Side-chain swaps in a minibinder against a ParB/Sulfiredoxin domain

A tryptophan at the end of a helix is the landmark of this site on a ParB/Sulfiredoxin domain-containing protein. Aliphatic and charged side chains and a proline-bearing loop make up much of the rest. The binder has 66 residues in three helices. All structures here are models, so every effect on binding is a prediction.

Target sequence: MKVELVAIEWLRAHEETRPKKVRELAKITKKWGCYTKPLLVDRESGSILDGHHRHAVGHILNLVRLPVVLFDYLEDDSITVEPWPNCGLETLTKQDIVQMSISDELYPPKTSRHTTSWNSPPIAESLERLAKSND

Starting binder, the initial running best: EKEEILEVYQLLRKMQYLEEYIEDSDDDDISEAIEYFKDLYKEVKKYFKKFGGESTLVKLVEKIVN

Backbone model:
Amino acid sequence: MKVELVAIEWLRAHEETRPKKVRELAKITKKWGCYTKPLLVDRESGSILDGHHRHAVGHILNLVRLPVVLFDYLEDDSITVEPWPNCGLETLTKQDIVQMSISDELYPPKTSRHTTSWNSPPIAESLERLAKSND
Amino acid sequence: EKEEILEVYQLLRKMQYLEEYIEDSDDDDISEAIEYFKDLYKEVKKYFKKFGGESTLVKLVEKIVN
């Protein structure tokens, strides 16, 4: 799997974030100076699978690109989704995720849980680079 | 040296884990995670100065791992 830099405006959230966590993560990320983990994203739709808080941080820090890994999500058995316990849903499909991400609505925080067999090595994408439209 | 590069790699891994903990925690109070970040940053700063800055060291570690 290859890490790519994509325009932040292309990404589509399906889940709400927790504002205090976004603010604290933004402070940490600014101090650290780089992103250390890519977002997981559907190649076809731009749907964020994992990384909603890091997406929100990108807006706070005025970034124009974010590091992602693109999945052929609906067809890739190596990544799965299920509802978090006690979120009020019995089932949650990949199609539900994509449909929510292209809608005008969001799930509450901690609704979807994605599991993948792929394990990202550490990355260090600088905020300076992520603030630019190109290299 | 190779041992120092591996130590930096492990510090980067700890930063990934810290970010995951902050994102996945049920509790909005993350003060313990903030204290842990301060300790991590102190450790990695030692290597930033030694290797001529943040971006140089991280790129070197990526070359060795990838």

The first design combines Q16D, E23L and S25R. Binder Gln16 hydrogen-bonds to the backbone of target Thr36, Glu23 forms a salt bridge with target Arg54, and the Ser25 backbone bonds to target Lys21. Computed binding goes down sharply. No reliable pose emerges; disruption of these polar links is a plausible cause.

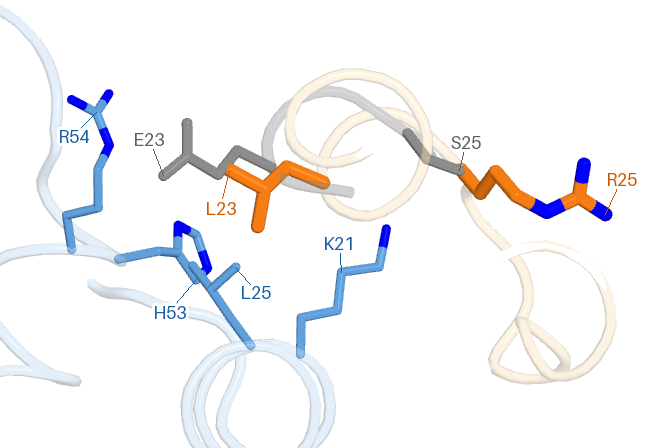
E23L and S25R near target Lys21, Leu25, His53 and Arg54, with old side chains gray, new ones orange and target residues blue. The close-ups each come from a single predicted structure, whose polar contacts are dashed; a bond that most other predictions lack is treated as absent in the text.

The next design carries E20K, I34M and F37L. Binder Glu20 pairs with target Lys37, Ile34 touches target Ile28, and Phe37 lies against target Ile28, Lys31 and Trp32. The set is predicted to be tolerated, without gain, and is not kept. Lys20 pairs with target Asp50, Met34 adds target Glu24, and Leu37 retains only Ile28, so gains and losses may cancel.

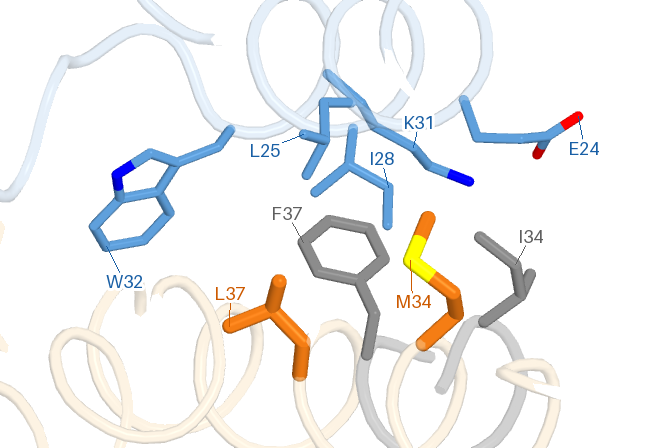
I34M and F37L beside target Glu24, Ile28, Lys31 and Trp32.

I30F enlarges a binder side chain that rests on target Glu24. This design is inferior by the score. The ring meets target Lys21 instead, and binder Ile34 loses target Ile28, suggesting that the bulk unsettles the second helix in this setting.

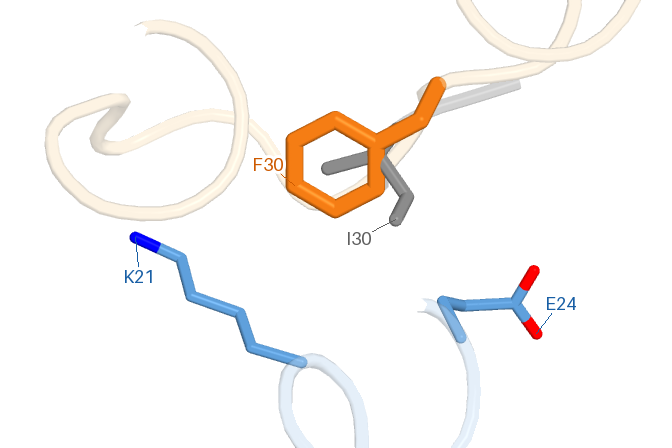
I30F with target Lys21 and Glu24.

D28I and E62Q replace binder Asp28, which pairs with target Arg18, and Glu62, which grazes target Pro122 and Ala124. The pair is predicted to weaken binding. Gln62 bonds to the Pro122 backbone, but Ile28 finds no lasting partner, and the lost salt bridge may outweigh the new bond.

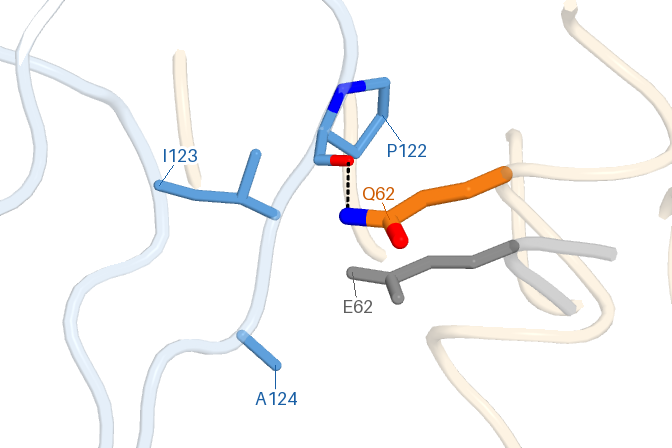
E62Q near target Pro122, Ile123 and Ala124.

E20S, I22E and F37A alter the binder's partner for target Lys37, a residue whose backbone bonds to target Lys21, and the ring beside target Trp32. The design comes out far behind in the prediction. Its placement is too uncertain to read contacts or single out a swap.

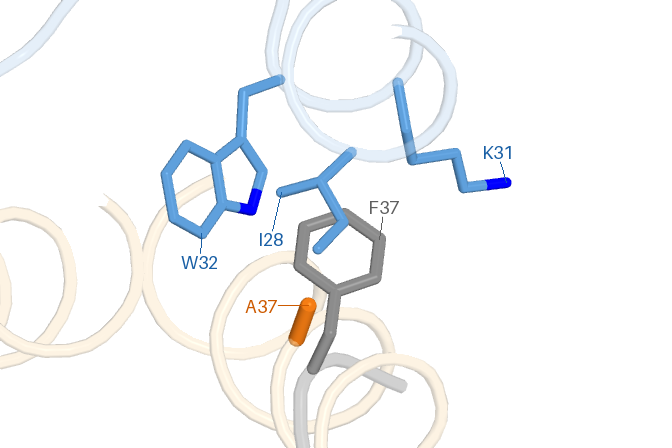
F37A with target Ile28, Lys31 and Trp32.

Another design joins D24E, D28I and E54Q. The backbone of binder Asp24 bonds to target Lys110, Asp28 pairs with target Arg18, and Glu54 skims target Trp32 and Cys34. Computed binding goes down. Gln54 packs and bonds with Trp32, but the Arg18 bridge is gone and the longer binder Glu24 approaches target Asp50, where repulsion is likely.

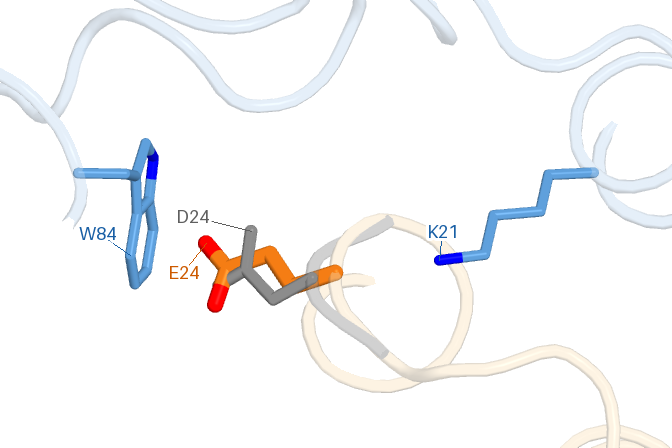
D24E near target Lys21 and Trp84.

E19I and V65L come next. Binder Glu19 touches target Leu25 and hydrogen-bonds to target Thr36, while Val65 has no persistent contact. The pair is predicted to be advantageous and becomes the running best. Ile19 lies against target Lys37, and Leu65 brushes target Pro122. A nonpolar residue at 19 may avoid the cost of partly burying a charge, though neither swap is tested alone.

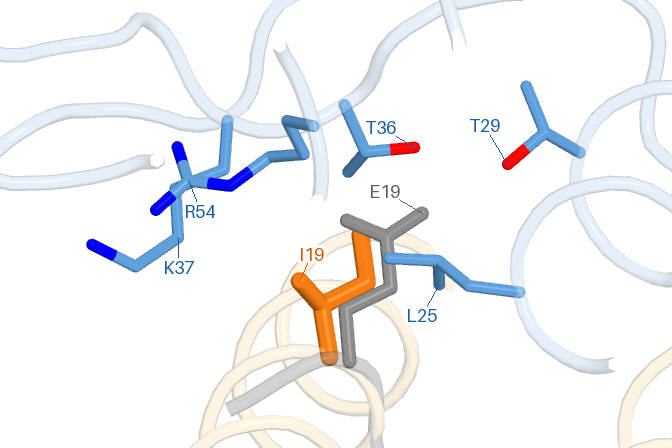
E19I among target Leu25, Thr36, Lys37 and Arg54.

L40M changes a binder leucine that contacts target Trp32. The design comes out behind in the prediction. Met40 keeps that contact, while binder Phe37 loses target Lys31; the more flexible chain may support local packing less well.

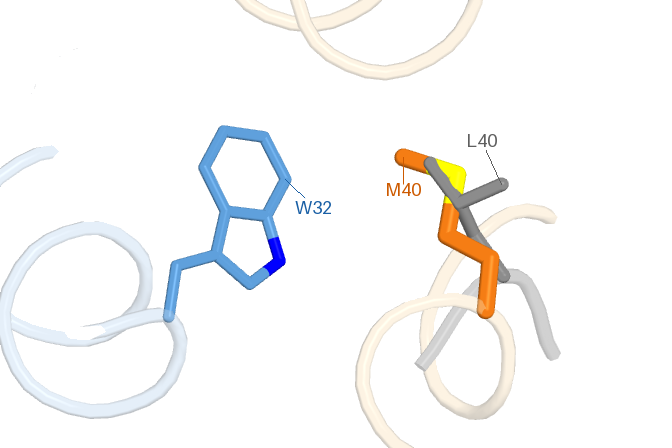
L40M beside target Trp32.

I19E, E20A and D24E alter binder Ile19 and Glu20, both against target Lys37, and Asp24, which touches target Trp84 and Lys110. This design is far inferior by the score. Glu19 regains target Leu25 and Thr36, but Ala20 cannot form the salt bridge, and binder Glu24 leaves Trp84 and nears target Asp50. Lost packing and less suitable charges probably combine.

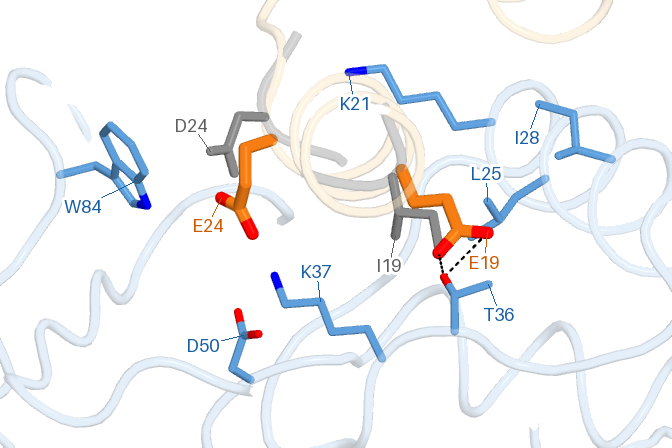
I19E and D24E near target Leu25, Thr36, Lys37, Asp50 and Trp84.

F37Y adds a hydroxyl to the binder ring that touches target Ile28, Lys31 and Trp32. It is predicted to be damaging. Tyr37 keeps Ile28 and Trp32 but loses Lys31, perhaps because the longer side chain fits poorly.

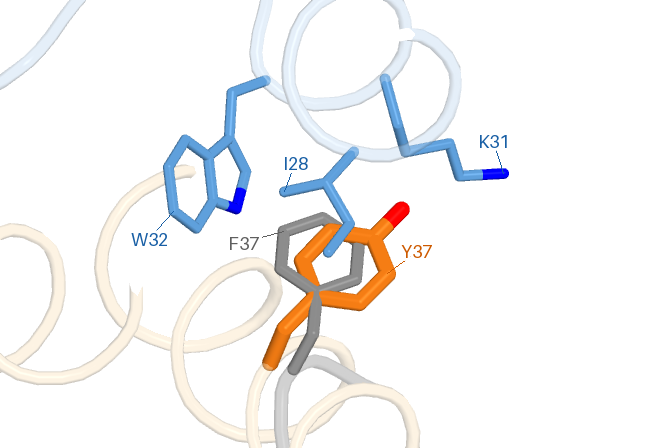
F37Y with target Ile28, Lys31 and Trp32.

M15S, Q16N and E23L follow. Binder Met15 contacts target Trp32 and Thr36, Gln16 bonds to the backbones of target Thr36 and Pro121, and Glu23 pairs with target Arg54. Computed binding goes down steeply. Ser15 and Asn16 both bond to Thr36, but the Pro121 and Arg54 links vanish, as does binder Arg13's bond to target Ser120. The shorter amide probably cannot span both loops.

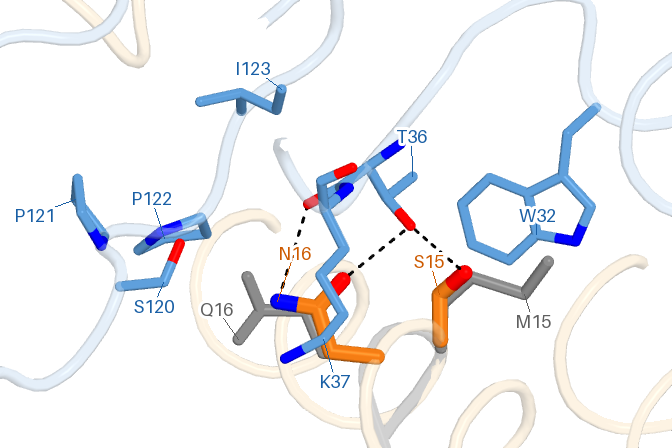
M15S and Q16N near target Trp32, Thr36, Lys37 and Pro121.

The next design has Y9L, F37S and V58T. Binder Tyr9 rests on target Pro122, Phe37 on target Ile28, Lys31 and Trp32, and Val58 only grazes target Ala124 and Ser126. It is superior by the score, and all three swaps carry forward. Leu9 keeps Pro122, Ser37 makes a backbone hydrogen bond to Trp32, and Thr58 bonds to the Ala124 backbone and meets Ser126. Binder Leu18 and Ile19 now reach Trp32, possibly using room the ring vacates, although credit belongs to the set.

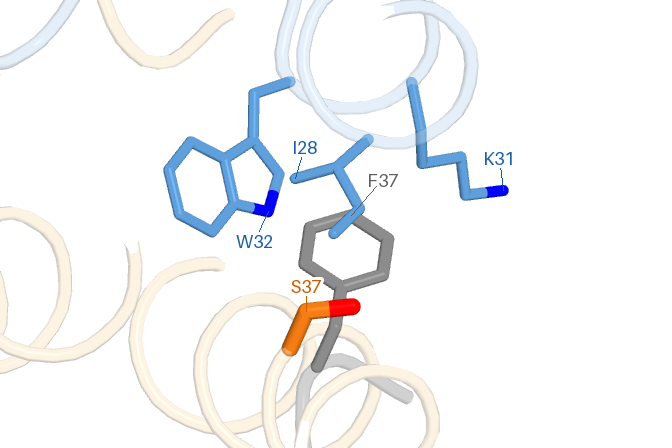
F37S with target Ile28, Lys31 and Trp32.

I30F is tried on this new background, where binder Ile30 still touches target Glu24. It is predicted to strengthen binding and joins the running best. Phe30 now contacts both target Lys21 and Glu24, with no loss elsewhere. The intervening swaps may have let the helix accommodate a ring that previously only traded one contact for another.

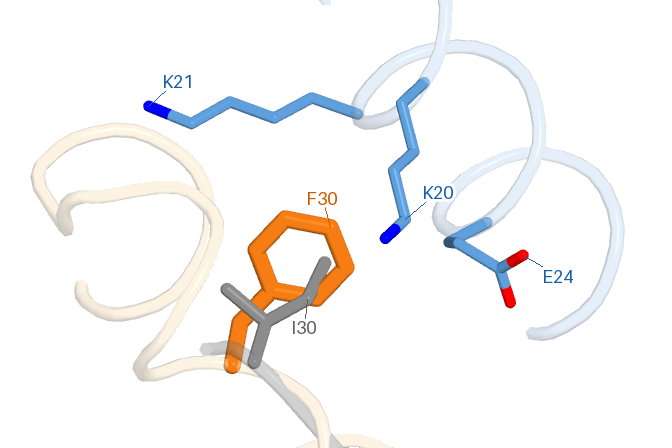
I30F near target Lys20, Lys21 and Glu24.

S37A and T58N replace binder Ser37, beside target Ile28 and Trp32, and Thr58, which engages target Ala124 and Ser126. The pair is predicted to be severely damaging. Ala37 keeps the serine's contacts. Asn58 trades Ser126 for a bond to target Glu125, while binder Leu57 loses target Cys34 and Val61 loses Ala124, suggesting a shifted third helix.

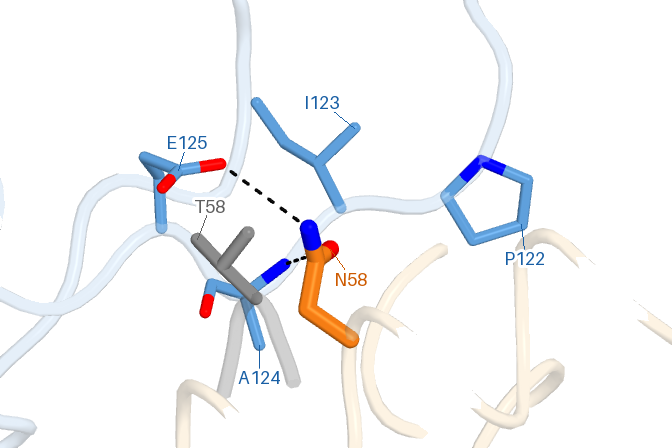
T58N near target Ala124 and Glu125, with the old binder superimposed on the new pose.

T58N alone isolates the change at the threonine that meets target Ala124 and Ser126. Computed binding goes down, though less steeply. Asn58 again bonds to target Glu125, while binder Ile19, Asp24 and Leu57 lose packing. Threonine's compact branch probably seats the binder better. The milder drop implies that S37A adds harm, which its contacts do not explain.

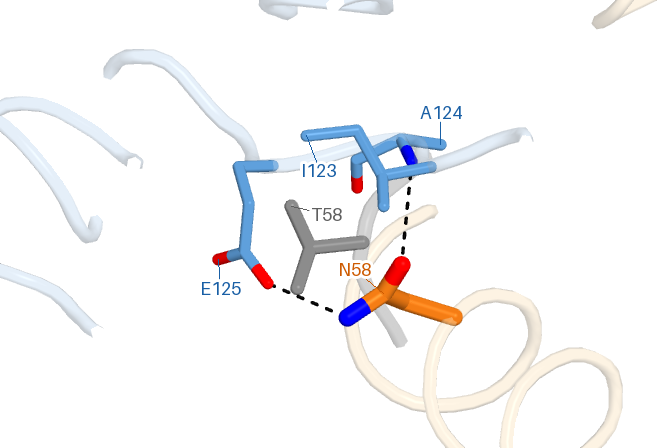
T58N with target Ile123, Ala124 and Glu125, the old binder overlaid on the new pose.

E7K with T58N changes binder Glu7, which has no stable target partner, and the same threonine by target Ala124. The design is inferior by the score. Lys7 also stays clear of the target, and Asn58 again reaches target Glu125 as binder Leu57 loses target Cys34, so T58N is the likely cause.

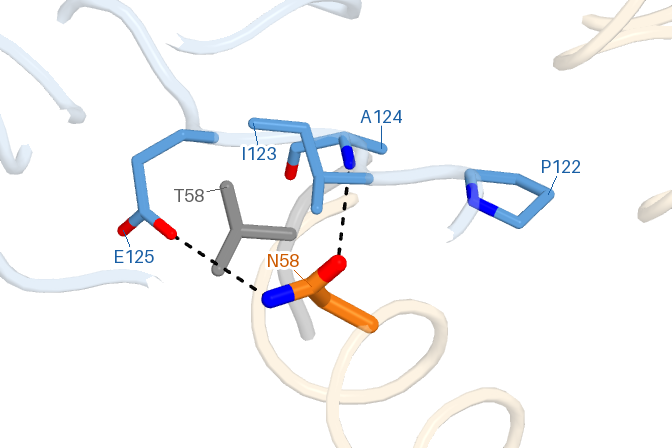
T58N near target Ile123, Ala124 and Glu125, with the old binder aligned to the new pose.

E20M and I22L alter binder Glu20, now only skimming target Lys37, and Ile22, which touches target Leu25 and bonds to target Lys21 through its backbone. Computed binding is essentially unchanged, and the running best stands. Met20 remains marginal, while Leu22 keeps the bond and shifts its packing to Lys21, apparently an even exchange.

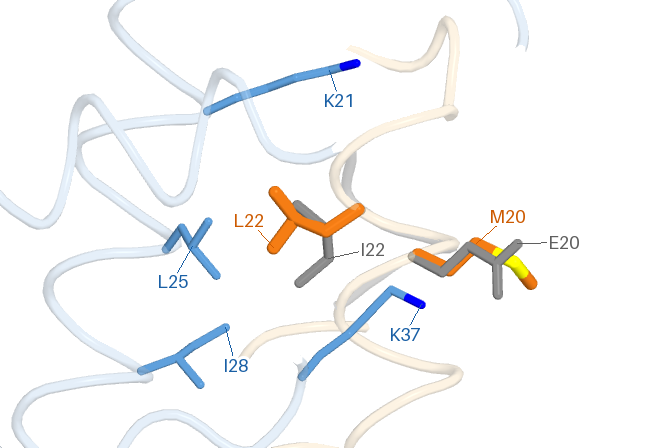
E20M and I22L near target Lys21, Leu25 and Lys37.

D24E and T58N replace binder Asp24, against target Trp84 and Lys110, and Thr58, against target Ala124 and Ser126. The design comes out far behind in the prediction. Binder Glu24 loses Trp84, Asn58 packs against Ala124 without a hydrogen bond, and binder Arg13 and Gln16 both release target Ser120. The drop exceeds that for T58N alone, suggesting an added cost from the longer acid.

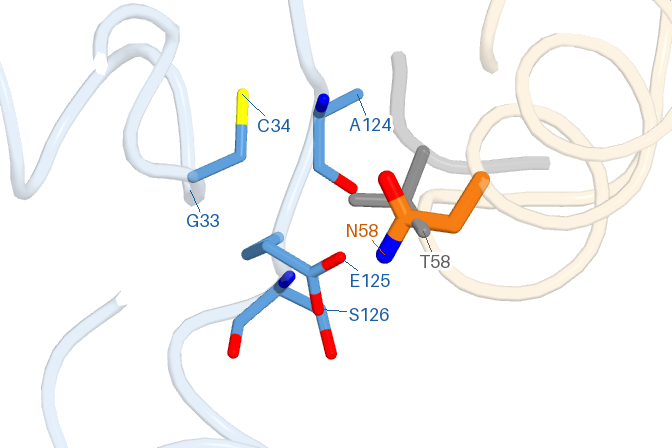
T58N near target Cys34, Ala124, Glu125 and Ser126.

F30M and L57Y change binder Phe30, on target Lys21 and Glu24, and Leu57, on target Cys34. They are predicted to weaken binding greatly. Met30 keeps both partners, but Tyr57 moves to target Ala124 and binder Thr58 loses target Ser126. Crowding by tyrosine is plausible, although losing the ring at 30 may also matter.

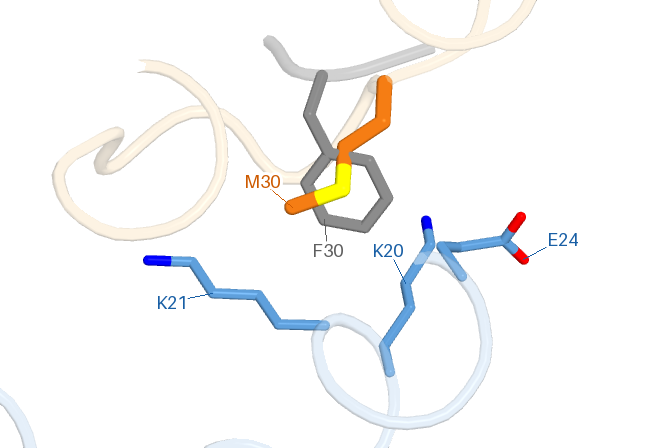
F30M near target Lys20, Lys21 and Glu24.

The overall best design carries Y9L, E19I, I30F, F37S, V58T and V65L. It is far superior to the start by the score, with a confidently modeled interface.

Final binder sequence: EKEEILEVLQLLRKMQYLIEYIEDSDDDDFSEAIEYSKDLYKEVKKYFKKFGGESTLTKLVEKILN

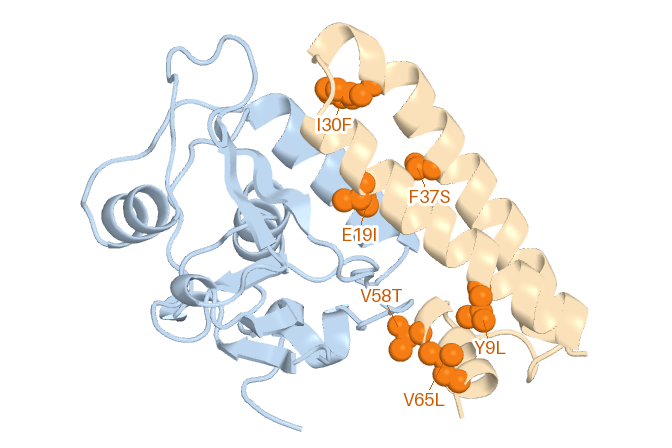
The final complex, with the target pale blue, the binder pale orange and side chains that differ from the start as orange spheres.

The predictions favor surrounding target Trp32 with nonpolar binder side chains, namely Met15, Leu18, Ile19 and Tyr41, together with a small serine at 37. Binder Leu9 and Leu12 cover target Pro122, Leu57 meets target Cys34, and Thr58 and Val61 hold target Ala124. Phenylalanine at 30 is favored once the other retained swaps are present. The polar links come from binder Arg13 to target Ser120, a full-length Gln16 between target Thr36 and Pro121, Glu23 to target Arg54, a short Asp24 beside target Trp84 and Lys110, and the backbone at 22, 23 and 25 to target Lys21. Binder positions 20 and 22 allow some variety.

The predictions disfavor Asn58, Met40 and Tyr37 in the binder, each tested alone, and suggest avoiding Glu24 and Ala37. Evidence against shortening Gln16, removing the acids at 23 and 28, or placing tyrosine at 57 comes only from combined swaps. Throughout, an added hydrogen bond appears to count for little when the surrounding packing is lost.